# Point mutations in a minibinder against a polymer-forming cytoskeletal protein

The site posed a problem of mixed chemistry: hydrophobic and aromatic side chains lay beside flexible, positively charged ones and exposed backbone groups. A binder had to cover the nonpolar surfaces while leaving the polar groups with partners or access to water. The target was a polymer-forming cytoskeletal protein from a Leptospiraceae bacterium, possibly a single domain of it, and the binder was a 75-residue miniprotein. All structures and binding outcomes were predicted by computer, and none was measured.

Target sequence: MYESKKFTKLGKSLTISDNQITVDEDLFIDCNVNASRIEANNKTIVIGENATVTGEIHGRVVQIIGKLTGNVNADHLIQIEETAELHGDVAAPLIKLASRCRFYGQINYT

Starting binder sequence: GKPVEILSPEQTPEQVLSHLMAQMMQAKQEYGGKVKLEFEVEEGVSKEIIRAVVEYLEKNLPEQKEAIEQLKKYL

Each mutation was made in the binder and compared with the working design, meaning the best design up to that point, initially the starting sequence.

## E10R

E10R reversed the charge of binder Glu10, a loop residue that packed against target Tyr104. Once it was made, the predicted interaction was essentially preserved, and the working design was retained. Arg10 also rested on Tyr104, suggesting that the methylene groups common to both side chains mattered more than the sign of the charge.

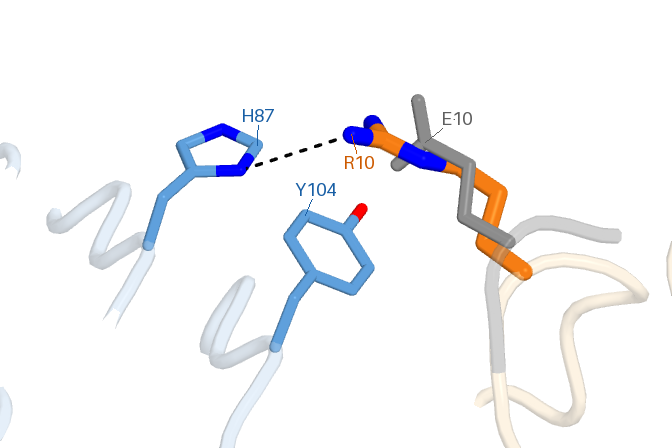
E10R near target His87 and Tyr104, with the old side chain in gray, the new one in orange and target residues in blue. Dashes in these pictures mark polar contacts in a single prediction; only those that persist from model to model count as bonds in the text.

## Q11L

The neighboring loop residue, binder Gln11, also lay against target Tyr104, and Q11L replaced it with a branched hydrocarbon. The mutation was unfavorable for predicted binding and was discarded. The mutant could not be placed reliably on the target. Leucine can pack well on aromatic rings, but this loop may have needed the reach or polarity of glutamine.

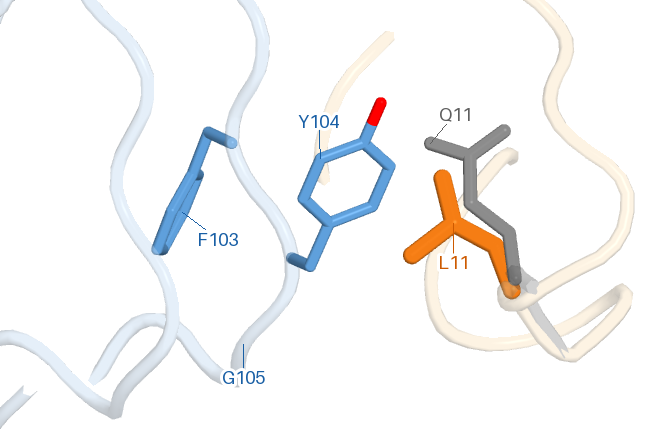
Q11L overlaid on the earlier design's pose, with target Phe103, Tyr104 and Gly105.

## Q11M

Q11M offered target Tyr104 a nonpolar side chain closer in length and flexibility to binder Gln11. Predicted engagement of the target waned, and glutamine was kept. The binding geometry was again uncertain. Since leucine and methionine both lack the amide, polarity seemed a likelier requirement than reach alone.

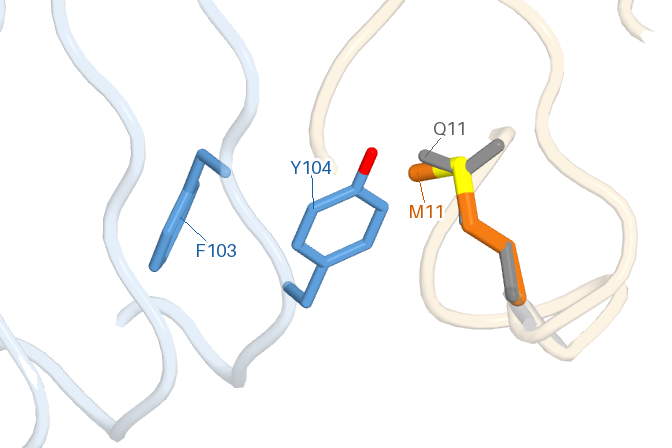
Q11M overlaid on the earlier design's pose, with target Phe103 and Tyr104.

## E10D

E10D kept the charge of binder Glu10 but shortened the side chain that touched target Tyr104. This mutant was predicted to bind more weakly than the working design and was set aside. No dependable complex emerged. Aspartate may have been too short to lie along the ring as glutamate and arginine did.

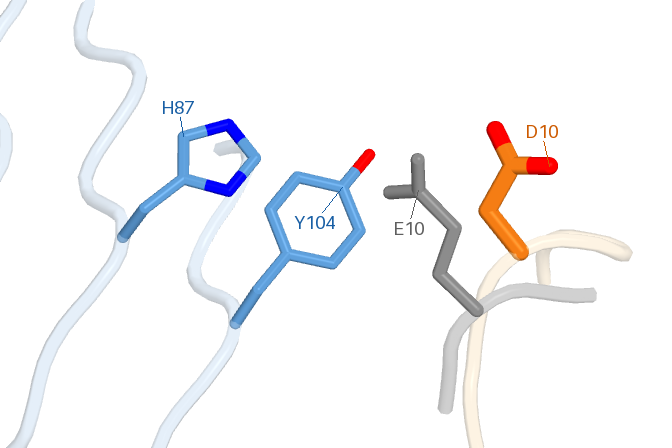
E10D with target His87 and Tyr104.

## Q26M

Binder Gln26, in the first helix, packed against target Lys96 and hydrogen-bonded to the backbone of Leu97. The binder bearing Q26M underperformed the working design in the predictions and was dropped. Its position on the target was poorly defined. Methionine resembles glutamine in size but cannot replace its amide, so a backbone group on the target probably lost its partner.

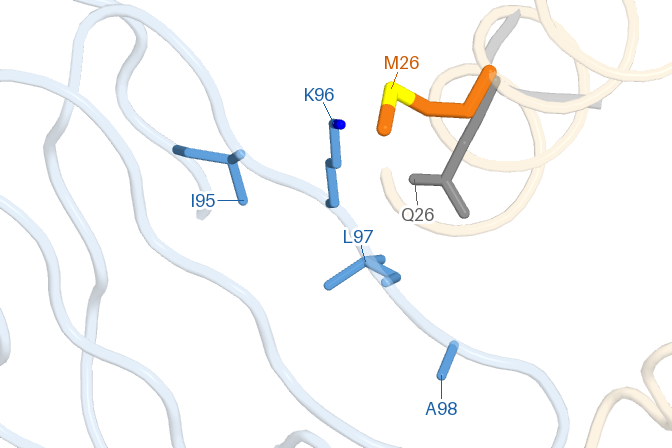
Q26M overlaid on the earlier design's pose, with target Ile95, Lys96, Leu97 and Ala98.

## V4D

Binder Val4, in the first strand, hydrogen-bonded through its backbone to target Ser99 and to the backbone of Arg100, and also packed against Arg100. When V4D was introduced, predicted binding held roughly steady, and the working design stayed as it was. Asp4 only grazed those residues. Attraction to the nearby arginine might have offset the looser contact, although no salt bridge appeared.

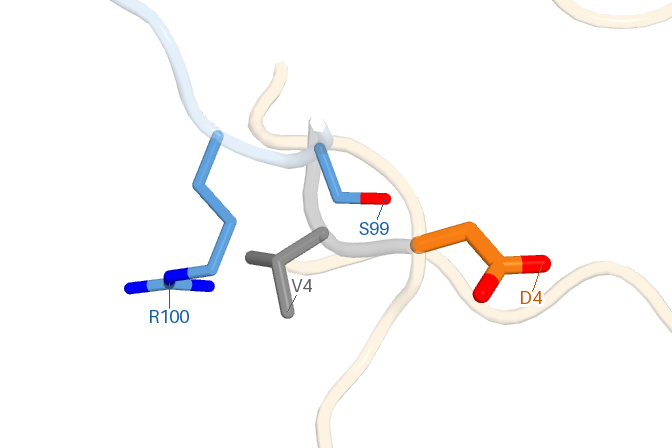
V4D with target Ser99 and Arg100.

## E10H

E10H put an imidazole ring in place of binder Glu10, beside target Tyr104. Once it was made, the predicted interaction was undermined, and the mutation was rejected. The model gave no trustworthy arrangement of the two proteins. Histidine, like aspartate, lacks the long flexible stem that glutamate and arginine appeared to use here.

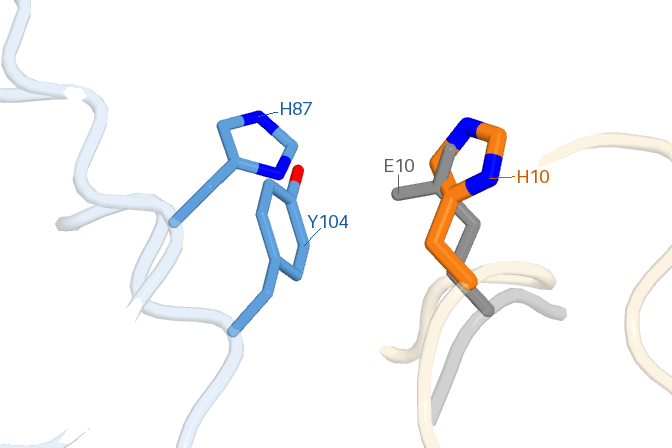
E10H with target His87 and Tyr104.

## H19W

Binder His19, in the first helix, packed against target Leu97, Phe103 and Ile107 and hydrogen-bonded to the backbone of Gly105. H19W was unfavorable for computed binding, so histidine remained. The mutant had no well-determined binding mode. Although these hydrophobic neighbors could suit an indole chemically, the larger ring probably crowded them or misplaced the hydrogen-bonding nitrogen.

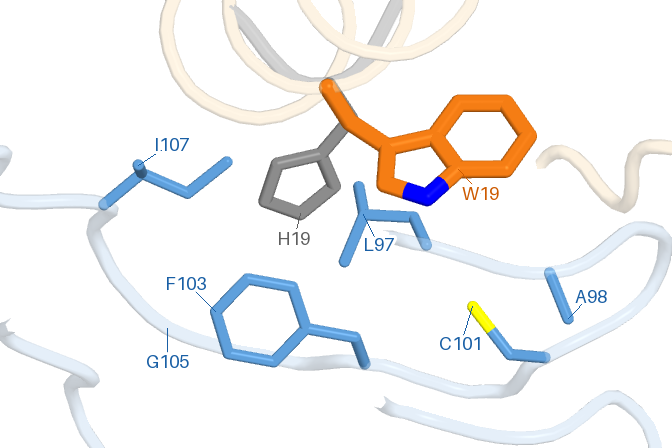
H19W overlaid on the earlier design's pose, with target Leu97, Ala98, Cys101, Phe103, Gly105 and Ile107.

## I6H

I6H placed a polar ring in the binder's first strand, where Ile6 packed against target Arg100 and Arg102. Modelled engagement of the target weakened, and the mutant was abandoned. Its contacts could not be assigned with confidence. Arginine has a hydrocarbon stem beneath its charged tip, and isoleucine plausibly fitted these stems better than histidine did.

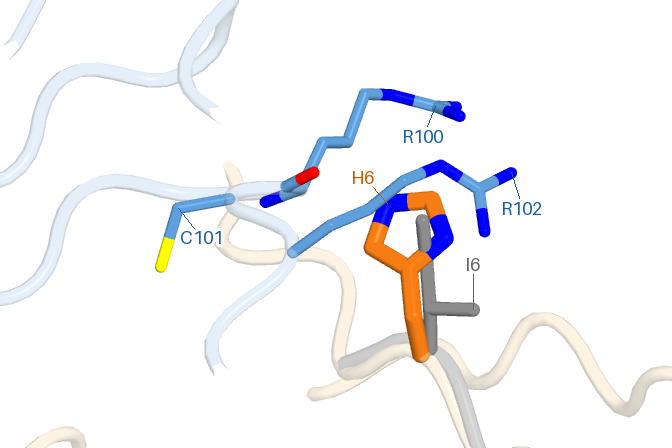
I6H overlaid on the earlier design's pose, with target Arg100, Cys101 and Arg102.

## E10Y

E10Y exchanged binder Glu10 for an aromatic residue that could in principle stack on its partner, target Tyr104. Compared with the working design, the mutant was expected to bind less tightly and was not kept. Its placement was unresolved. Together with the aspartate and histidine results, this suggested that the position favored a long, flexible, charged side chain.

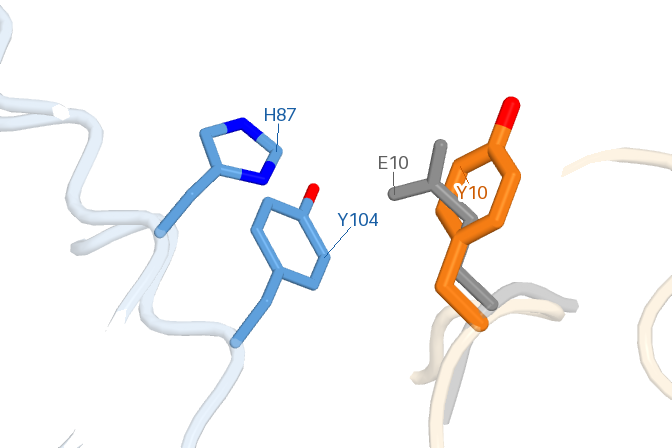
E10Y overlaid on the earlier design's pose, with target His87 and Tyr104.

## I6F

I6F kept binder position 6 hydrophobic while enlarging the group that Ile6 presented to target Arg100 and Arg102. The binder bearing it fell short of the working design in predicted binding, and isoleucine was retained. No convincing complex was obtained. Aromatic rings often pair with arginine, but here a flat ring may have fitted less well than a compact, branched chain.

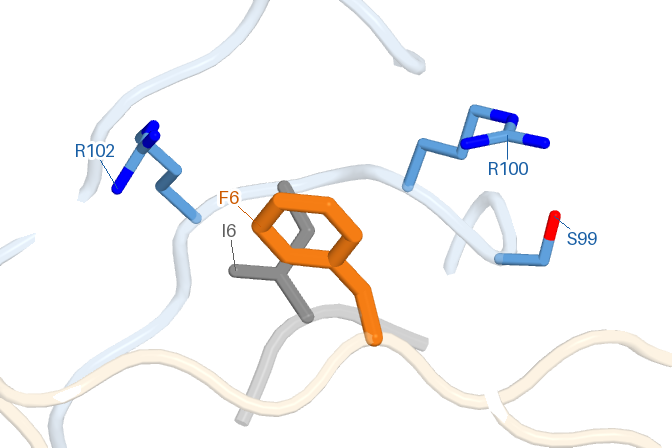
I6F with target Ser99, Arg100 and Arg102.

## I6T

I6T preserved the β-branching of binder Ile6 but brought a smaller, hydroxyl-bearing side chain to target Arg100 and Arg102. When it was introduced, predicted binding declined, and the working design stood. How the mutant would sit on the target was unclear. Branching alone seemed insufficient without isoleucine's nonpolar bulk.

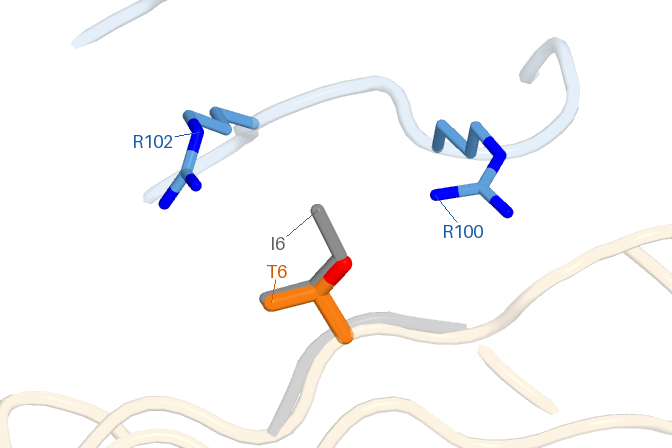
I6T overlaid on the earlier design's pose, with target Arg100 and Arg102.

## E5M

E5M removed a negative charge from the binder's first strand, at a position where Glu5 had no persistent contact with the target. Once it was made, the predicted interaction was greatly strengthened, and this mutant became the working design.

Met5 made no lasting target contact either, but the interface shifted elsewhere. Binder Ser18 gained a hydrogen bond to the backbone of target Ile107, and binder Met25 packed against target Tyr109. Meanwhile, binder Glu10 and His19 lost their packing on target Tyr104 and Leu97, respectively. Methionine may have altered how the strand settled within the binder and thereby repositioned the helix, but the contacts did not establish a mechanism.

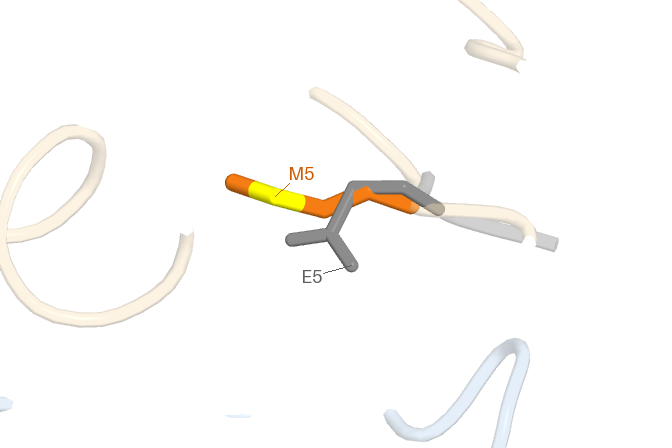
E5M, with no target residue close enough to be drawn.

## I6M

In the E5M background, I6M substituted an unbranched hydrophobic chain for binder Ile6, which lay against target Arg100 and Arg102. It was unfavorable for predicted binding and was not adopted. Met6 packed against Arg100 but no longer against Arg102, and binder Gln23 lost its hydrogen bond to the backbone of target Ala98. As with histidine, phenylalanine and threonine, the likely shortcoming was a failure to reproduce isoleucine's combination of shape and hydrophobicity.

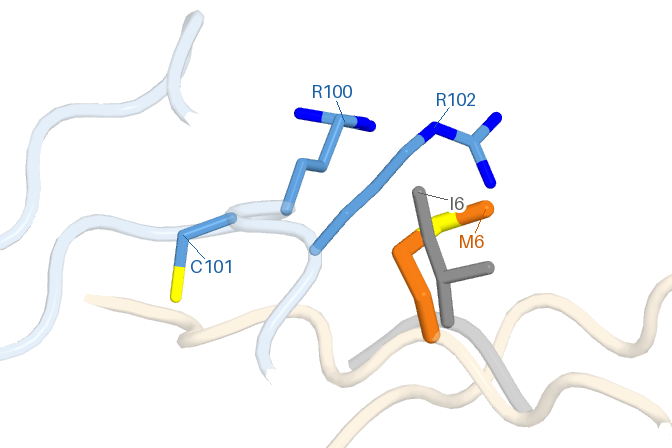
I6M with target Arg100, Cys101 and Arg102.

## Q15N

Q15N shortened binder Gln15, a first-helix residue that packed against target Gly105, while keeping its amide. Predicted engagement of the target intensified, and the mutation joined E5M in the working design. Asn15 kept the Gly105 contact and added a hydrogen bond to target Gln106. Further hydrogen bonds formed between binder Ser8 and target Tyr104, and between the backbone of binder Glu14 and target Gln106. The shorter side chain probably positioned its amide better and let this region sit closer to the target.

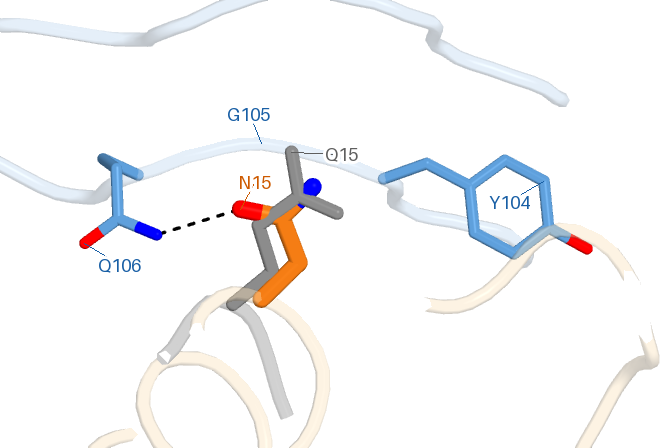
Q15N with target Tyr104, Gly105 and Gln106.

## E66K

E66K reversed a charge in the binder's third helix, where Glu66 had no regular contact with the target. The mutant and the working design were predicted to bind about equally, so glutamate was left in place. Lys66 also stayed clear of the target, consistent with a position whose charge mattered little to the interface.

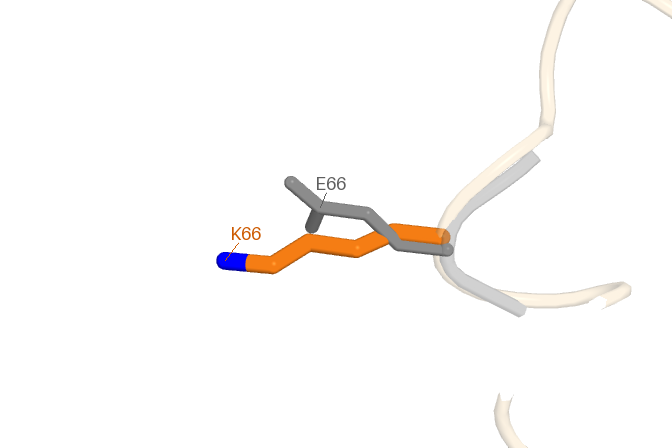
E66K, with no target residue close enough to be drawn.

## P3L

Binder Pro3, in the first strand, only brushed target Ser99. The binder bearing P3L outperformed the working design in predicted binding and replaced it. Leu3 packed against Ser99, although the hydrogen bond between binder Ser8 and target Tyr104 disappeared. The gain may have come from leucine's longer reach, from freeing the strand of proline's backbone constraint, or from both.

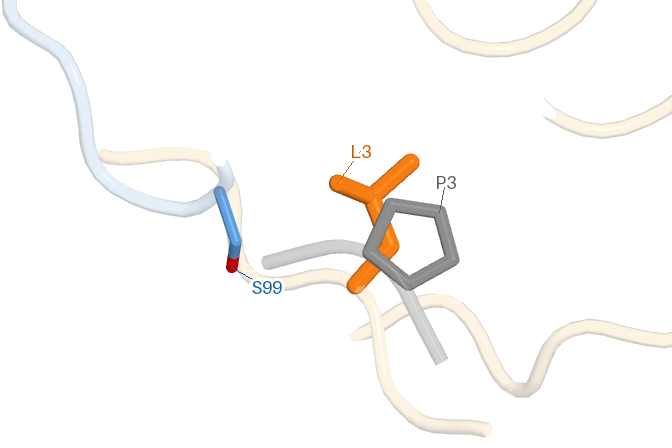
P3L with target Ser99.

## The final design

The best design carried P3L, E5M and Q15N. Its interface was modelled with confidence, and its predicted binding far exceeded that of the starting design.

Final binder sequence: GKLVMILSPEQTPENVLSHLMAQMMQAKQEYGGKVKLEFEVEEGVSKEIIRAVVEYLEKNLPEQKEAIEQLKKYL

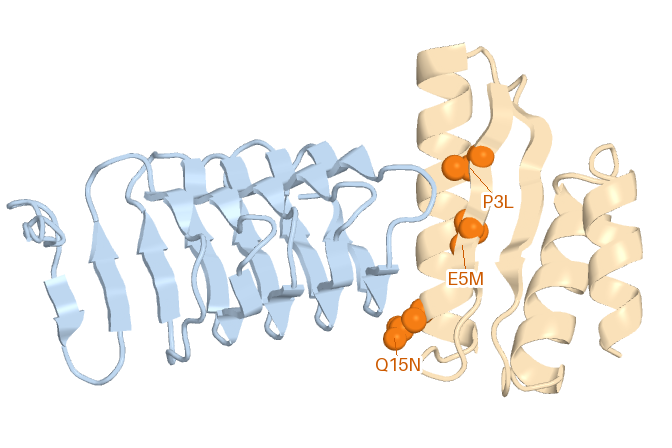
The final complex, with the target in pale blue, the binder in pale orange and side chains that differ from the start as orange spheres.

## What the predictions favored at this site

Along the target loop from Ser99 to Arg100 and at adjacent Arg102, the predictions favored nonpolar packing flanked by acidic residues. Binder Leu3 covered Ser99, Val4 supplied backbone hydrogen bonds, and Ile6 lay against both arginines. Binder Glu40 and Glu42, which were never varied, formed salt bridges with Arg100 and Arg102, respectively. Position 4 tolerated aspartate, whereas position 6 accepted none of the replacements tried. Methionine was strongly preferred to glutamate at position 5, apparently for indirect reasons.

Target Tyr104 was contacted by binder Ser8, Glu10 and Gln11. The predictions favored an amide at position 11 and a long, flexible, charged residue at position 10, even though Glu10 ended up near the like charge of target Glu85.

The binder's first helix combined packing with hydrogen bonding. His19 finally rested against target Cys101 and Phe103, and Met25 against Tyr109. Amides served the polar groups, with binder Asn15 bonding to target Gln106, and Gln23 and Gln26 to the backbones of Ala98 and Leu97. Overall, the predictions argued against trading the amides at positions 11 and 26 for hydrophobic chains, shortening position 10, placing rings at positions 6 or 10, or enlarging His19 to tryptophan.